# A minibinder against the toxin RelE

The binder covers a patch of β-strands and flanking helices on RelE, a bacterial addiction module toxin. This surface mixes aromatic and aliphatic side chains with charged ones, and the binder meets it mainly through its first and third helices. All structures and effects here are computed, and none has been measured.

Target sequence: MRIISKRTLVDFWLVHAAAQRPLDEWFRFVRRAEWENSQDIKRDFASASFLGDNRVVFNIGGNKFRLIVWVNYAAQAVYIKFIGTHAEYDKIDVEKI

Starting binder: DEEELAVRRFAKQMIKDLRKYRKRNGVSEKVIELAISAIEKAVENGVSKKELENLVTAIFIYLDEKYGAYDDEEEESQ

Structure prediction before any mutation:
Amino acid sequence: MRIISKRTLVDFWLVHAAAQRPLDEWFRFVRRAEWENSQDIKRDFASASFLGDNRVVFNIGGNKFRLIVWVNYAAQAVYIKFIGTHAEYDKIDVEKI
Amino acid sequence: DEEELAVRRFAKQMIKDLRKYRKRNGVSEKVIELAISAIEKAVENGVSKKELENLVTAIFIYLDEKYGAYDDEEEESQ
Repeated sequence: MRIISKRTLVDFWLVHAAAQRPLDEWFRFVRRAEWENSQDIKRDFASASFLGDNRVVFNIGGNKFRLIVWVNYAAQAVYIKFIGTHAEYDKIDVEKI
Repeated sequence: DEEELAVRRFAKQMIKDLRKYRKRNGVSEKVIELAISAIEKAVENGVSKKELENLVTAIFIYLDEKYGAYDDEEEESQ
């Protein structure tokens, strides 16, 4: 998948060092992934949640961080909409992301 | 109808994301306004949700290639 963008992840883990390894692992895996549907994502990331409209929530570093993406399967692209701590995630309105 | 509502909702969300992308990556206001205008015009012309999704994806890929730090892979050499 094409990931838009690694800079969003790097900027986050420069402030939250504990996120670096799990986000880098997520990034490297997803770069090689060829997801065709949400079932492929769930198979690779069992704790993933689906918000509708091809939006996916990943748990990063156990329960420390939340990553929200938008997936375009036809274009094999993943857009990073949000990365934050669990507390920051609890404050956002996911219907508006 | 339901598809039209979904298209408009998606467009509204992606326009917000474009404005966030502009602030984060220093994209000129003119470039972002052109991208927003293209999305709005596509919605007015009655494109399908899939067509709009692909248009938005192409816009973000273009912006990422021009303004994204993804091309700055020098971090490993530092």

Mutations are in the binder. Each variant is compared with the reference, the best design so far.

## R24→N and E53→Y

In the starting binder, R24 in helix 1 rests on target T8, and E53 in helix 3 lies against target W70. Predicted affinity is about the same. Y53 stays on W70 and makes a backbone hydrogen bond to target N72, while N24 only grazes target R7. The salt bridge from binder K49 to target D53 disappears, so gains and losses may cancel.

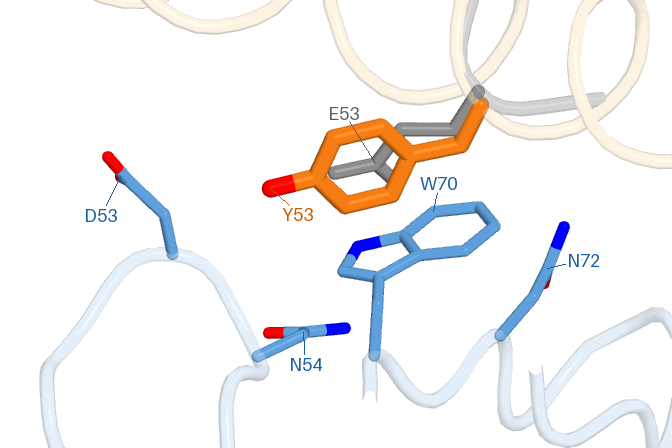
E53→Y near target D53, W70 and N72, with the old side chain gray, the new one orange and target residues blue. Here and below, any dashes link polar atoms that lie close in one sampled model; a bond that most other predictions lack is treated as absent in the text.

## D17→A, F60→M, E65→R and Y70→K

D17 touches target Y79 and pairs with target K81. F60 sits on target I4 and Y79, E65 pairs with target R2, and Y70 leans on target K6. Predicted binding is weaker. The variant has no reliable pose, but losing acids and aromatic rings opposite a partly basic, partly hydrophobic surface is a plausible cause.

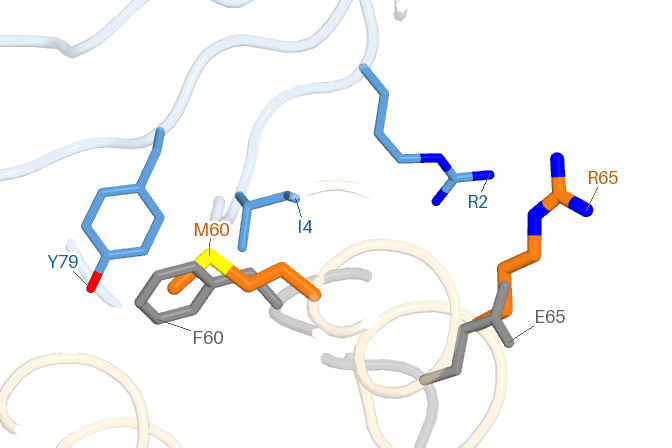
F60→M and E65→R with target R2, I4 and Y79.

## K50→F and D64→E

Both positions lie in helix 3. K50 has no steady target contact, while D64 forms a salt bridge with target R2 and touches target I4. Predicted affinity rises, and this variant becomes the reference. F50 reaches target A74, and E64 lies along target I4 and S5 without the salt bridge. New hydrophobic packing may contribute, though the mutations are not separated.

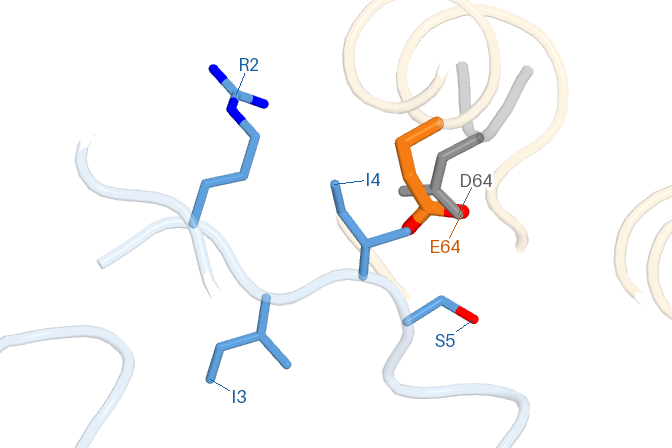
D64→E beside target R2, I3, I4 and S5.

## E53→R, E64→Q, E65→M and D71→N

E53 contacts target W70, E64 contacts target I4 and S5, and E65 pairs with target R2. D71 is a loop residue without a lasting contact. Predicted affinity falls sharply. R53 gains a salt bridge to target D53 and Q64 hydrogen-bonds to the backbone of target I3, but M65 loses R2. Removing so much negative charge near a basic surface may outweigh the new bonds.

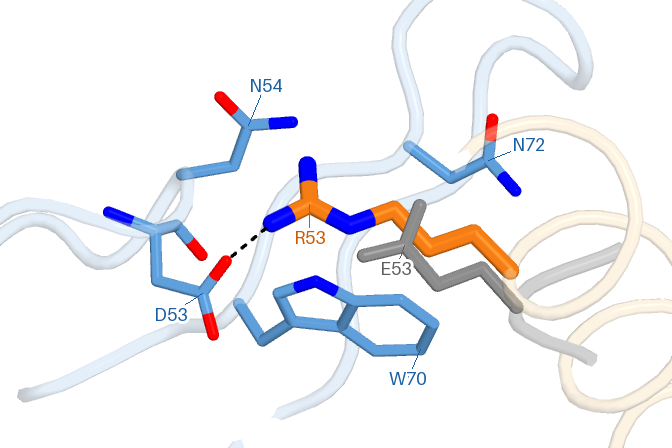
E53→R with target D53, N54, W70 and N72.

## Q13→I and E53→Q

Q13 in helix 1 now lies against target I97, and E53 against target W70. Predicted binding is stronger, making this the new reference. Both replacements keep those partners, and binder D72 adds a backbone hydrogen bond to target R31. Isoleucine probably suits the nonpolar I97 better, and neutral glutamine may sit more comfortably near target D53.

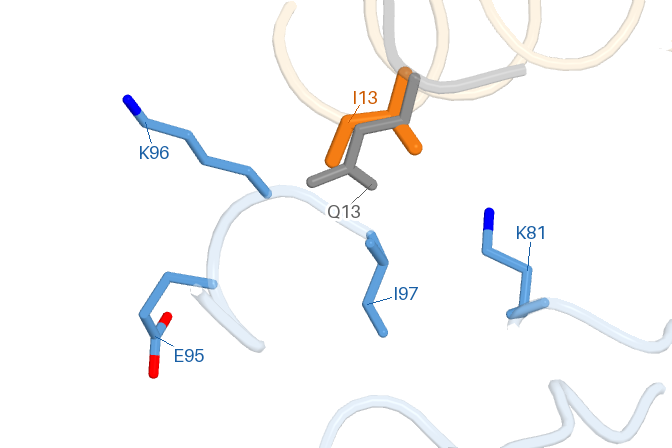
Q13→I among target K81, E95, K96 and I97.

## D1→S and I61→L

D1 makes no steady contact, and I61 in helix 3 rests on target R2. Predicted affinity is higher, and both mutations are kept. L61 touches target I4 as well as R2, although binder D72 loses target R31. Leucine's shape may fit this strand better, and it generally favors a helix more than isoleucine does.

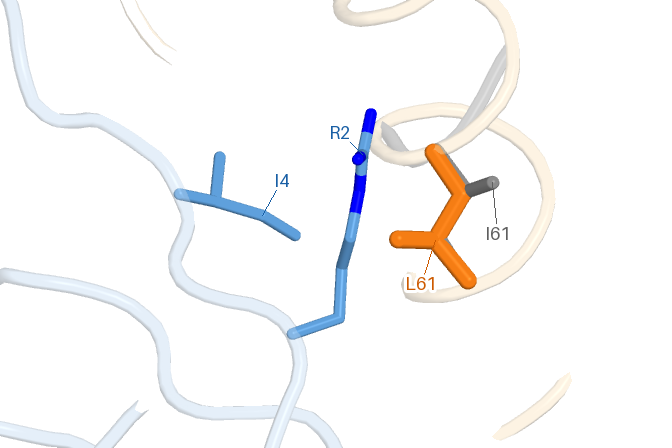
I61→L next to target R2 and I4.

## L18→A, N54→Q, D71→S and E74→S

N54 hydrogen-bonds to target N72, and E74 brushes target R31. L18 and D71 have no stable partner on the target. Predicted affinity rises, so the variant takes over as the reference. Q54 keeps the hydrogen bond, the other new residues make no steady contact, and binder M14 settles onto target Y79. These small shifts do not clearly explain the gain.

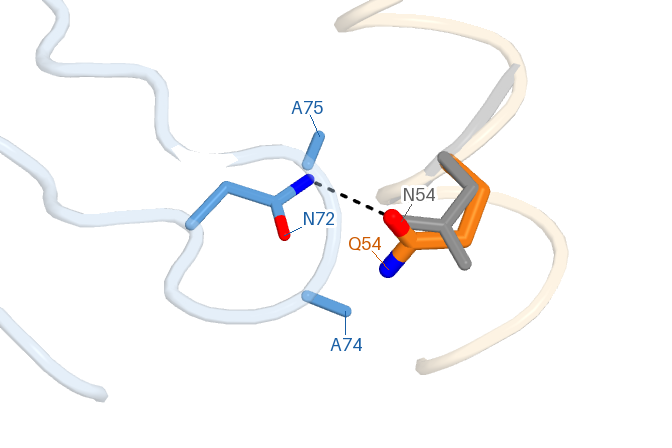
N54→Q with target N72, A74 and A75.

## T57→Y and L61→N

T57 hydrogen-bonds to target N72 and sits against target A75, while L61 covers target R2 and I4. Predicted binding is far weaker, and no dependable pose emerges. Tyrosine may be too large for the threonine's place, and asparagine is a poor match for a nonpolar contact.

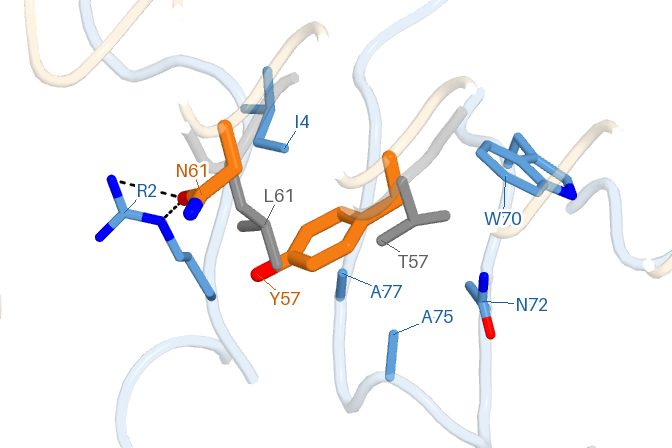
T57→Y and L61→N with target R2, I4, W70, N72, A75 and A77.

## L61→Q and E75→Q

L61 lies on target R2 and I4, whereas E75, in the C-terminal loop, has no regular contact. Predicted affinity is much lower. Q61 keeps R2 but loses I4, and binder R24 loses its salt bridge to target D11. A polar side chain at 61 is the likelier cause, since position 75 touches nothing steadily before or after.

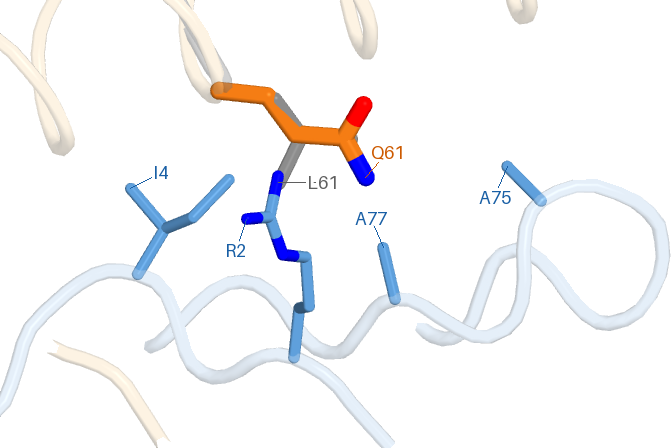
L61→Q near target R2, I4, A75 and A77.

## Q54→L and E64→A

Q54 hydrogen-bonds to target N72, and E64 rests on target S5. Predicted affinity falls steeply. L54 cannot make that side-chain bond and only skims target N72 and A75, while the short A64 scarcely reaches target I4. Either loss could be responsible.

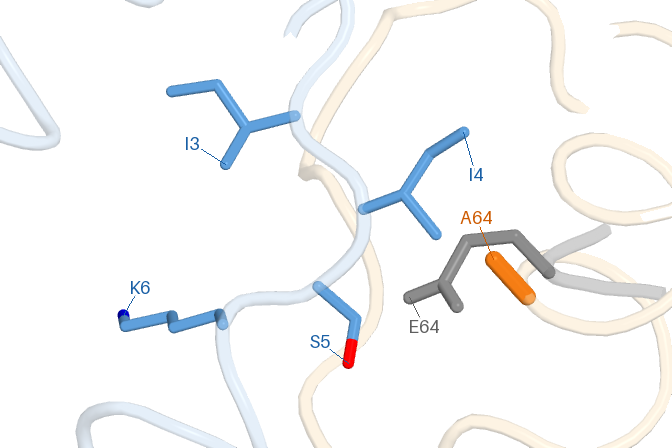
E64→A beside target I3, I4, S5 and K6.

## E64→P and E75→L

E64 touches target S5 from late in helix 3, and E75 has no steady partner. Predicted binding is much weaker. Neither new residue holds a contact, and binder N25 loses its hydrogen bond to target R7. Proline probably disturbs the helix, besides removing an acid.

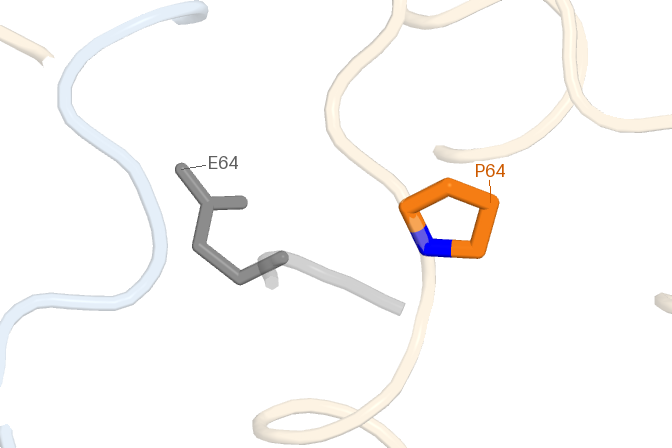
E64→P, with the old binder laid onto the new pose and no target residue close enough to draw.

## I13→V, Y21→V, F50→E and S74→G

I13 lies against target K96 and I97, Y21 grazes target I4 and S5, and F50 covers target A74. S74 has no lasting contact. The variant's predicted affinity is far lower. V13 makes only glancing contacts, and V21 and E50 make no steady ones. The combined loss of hydrophobic packing is a likely reason.

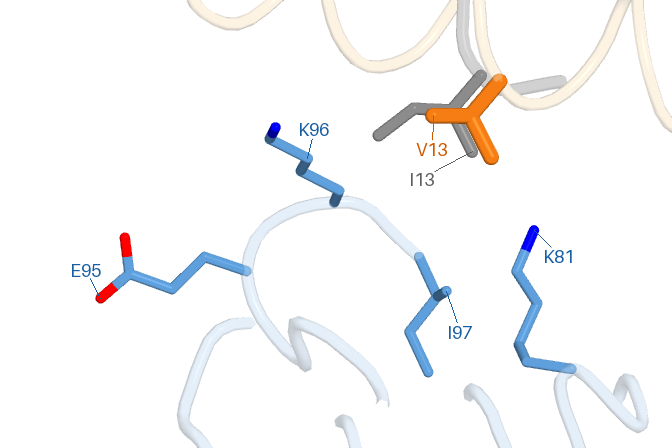
I13→V with target K81, E95, K96 and I97.

## S28→P and Q54→N

S28 is a loop residue with no steady target contact, and Q54 hydrogen-bonds to target N72. Predicted affinity barely moves, and the reference stays. N54 makes the same bond, so either amide seems to serve. This hints that the earlier gain accompanying N54→Q came from the other mutations.

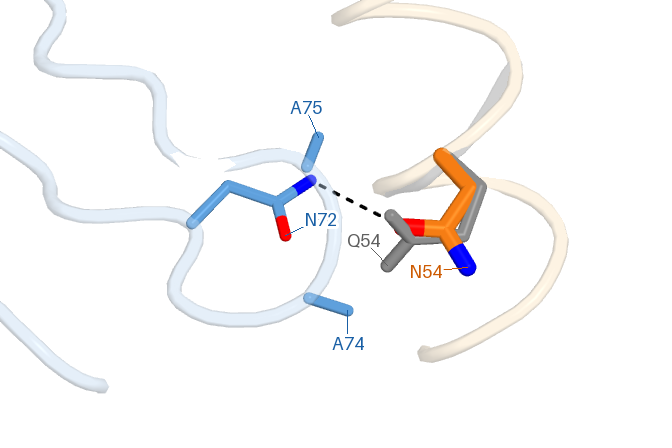
Q54→N near target N72, A74 and A75.

## R24→D and E75→Y

R24 lies on target R7 and T8, hydrogen-bonds to T8 and pairs with target D11. E75 has no regular partner. Predicted binding is essentially unchanged, so neither mutation is kept. D24 hardly reaches R7, but Y75 nestles against target F27 and R31 and hydrogen-bonds to the backbone of target I3. The new contacts may offset the lost ones, or R24 may matter little.

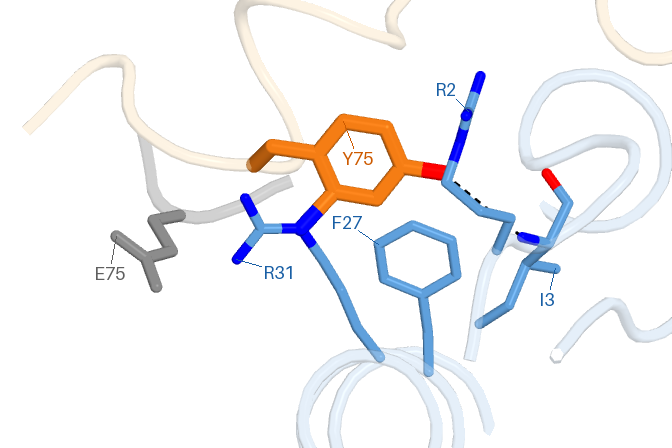
E75→Y with target R2, I3, F27 and R31, the old binder laid onto the new pose.

## Q53→M and L61→Q

Q53 rests on target W70, and L61 on target R2 and I4. Predicted affinity falls a long way, and the pose is too uncertain to read. Glutamine at 61 again accompanies a large loss, which casts suspicion on it and leaves methionine's effect unknown.

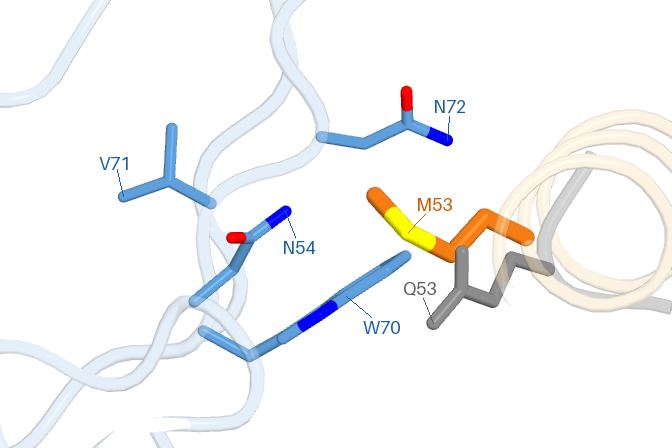
Q53→M with target N54, W70, V71 and N72.

## F60→L and E64→D

F60 spans target I4 and Y79, and E64 touches target S5. Predicted binding is weaker by a wide margin. L60 keeps Y79 but loses I4, while D64 regains the salt bridge to target R2 and touches I4. The smaller side chain at 60 may underfill the site, though reversing D64→E could also contribute.

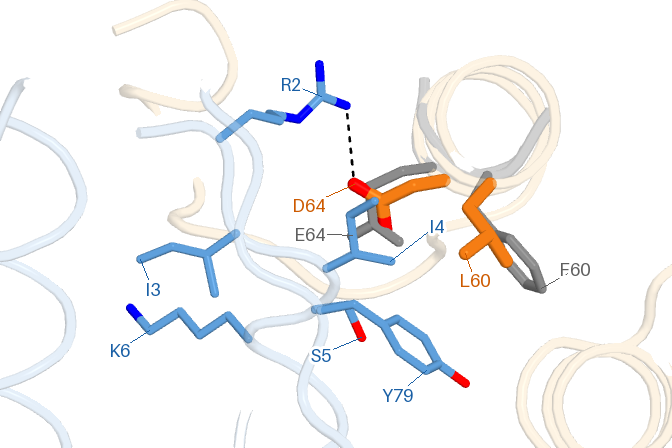
F60→L and E64→D with target R2, I3, I4, S5, K6 and Y79.

## A35→G and S77→N

Neither A35 in helix 2 nor S77 in the tail contacts the target steadily. Predicted affinity holds about level, and the reference stands. The replacements also stay out of the interface, which probably explains the lack of effect.

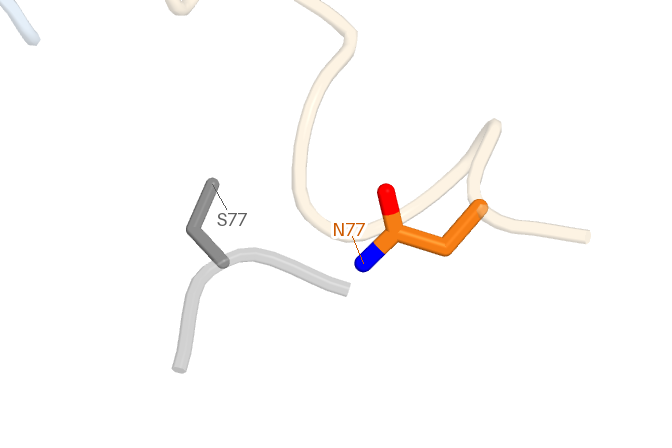
S77→N, with the old binder laid onto the new pose and no target residue within drawing range.

## The final design

The best design carries D1→S, Q13→I, L18→A, K50→F, E53→Q, N54→Q, I61→L, D64→E, D71→S and E74→S. Its predicted affinity is far higher than the starting binder's, and its interface is modelled with confidence.

Final binder: SEEELAVRRFAKIMIKDARKYRKRNGVSEKVIELAISAIEKAVENGVSKFELQQLVTAIFLYLEEKYGAYSDESEESQ

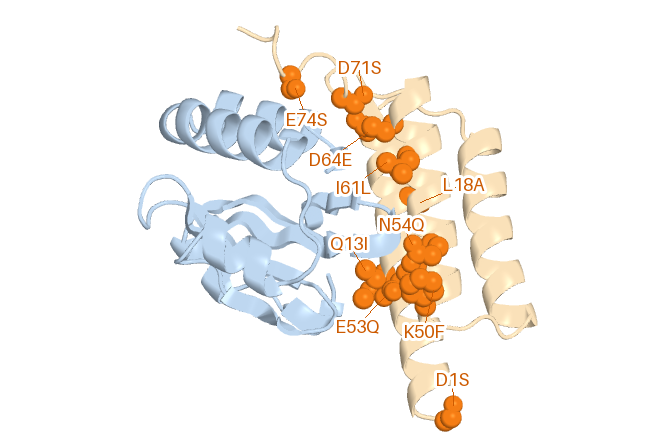
The final complex, with the target pale blue, the binder pale orange and side chains that differ from the start as orange spheres.

## What RelE wants from a binder

The predictions favor hydrophobic packing along helix 3: phenylalanine at 60 over target I4 and Y79, leucine at 61 over target R2 and I4, and phenylalanine at 50 on target A74. Helix 1 adds I13 against target K96 and I97, F10 on target W70, and M14 on target Y79.

Around this core, the favored designs hydrogen-bond to target N72 through an amide at 54 and a small threonine at 57. They place glutamine at 53 against target W70 and glutamate at 64 beside target S5, with salt bridges from D17 to target K81 and from K49 to target D53. Position 24 appears more tolerant.

The predictions argue against polar residues at 61, proline at 64, smaller side chains at the hydrophobic contacts, and wholesale removal of the acids facing the target. Because every variant combines mutations, these preferences are inferences, best supported at position 61.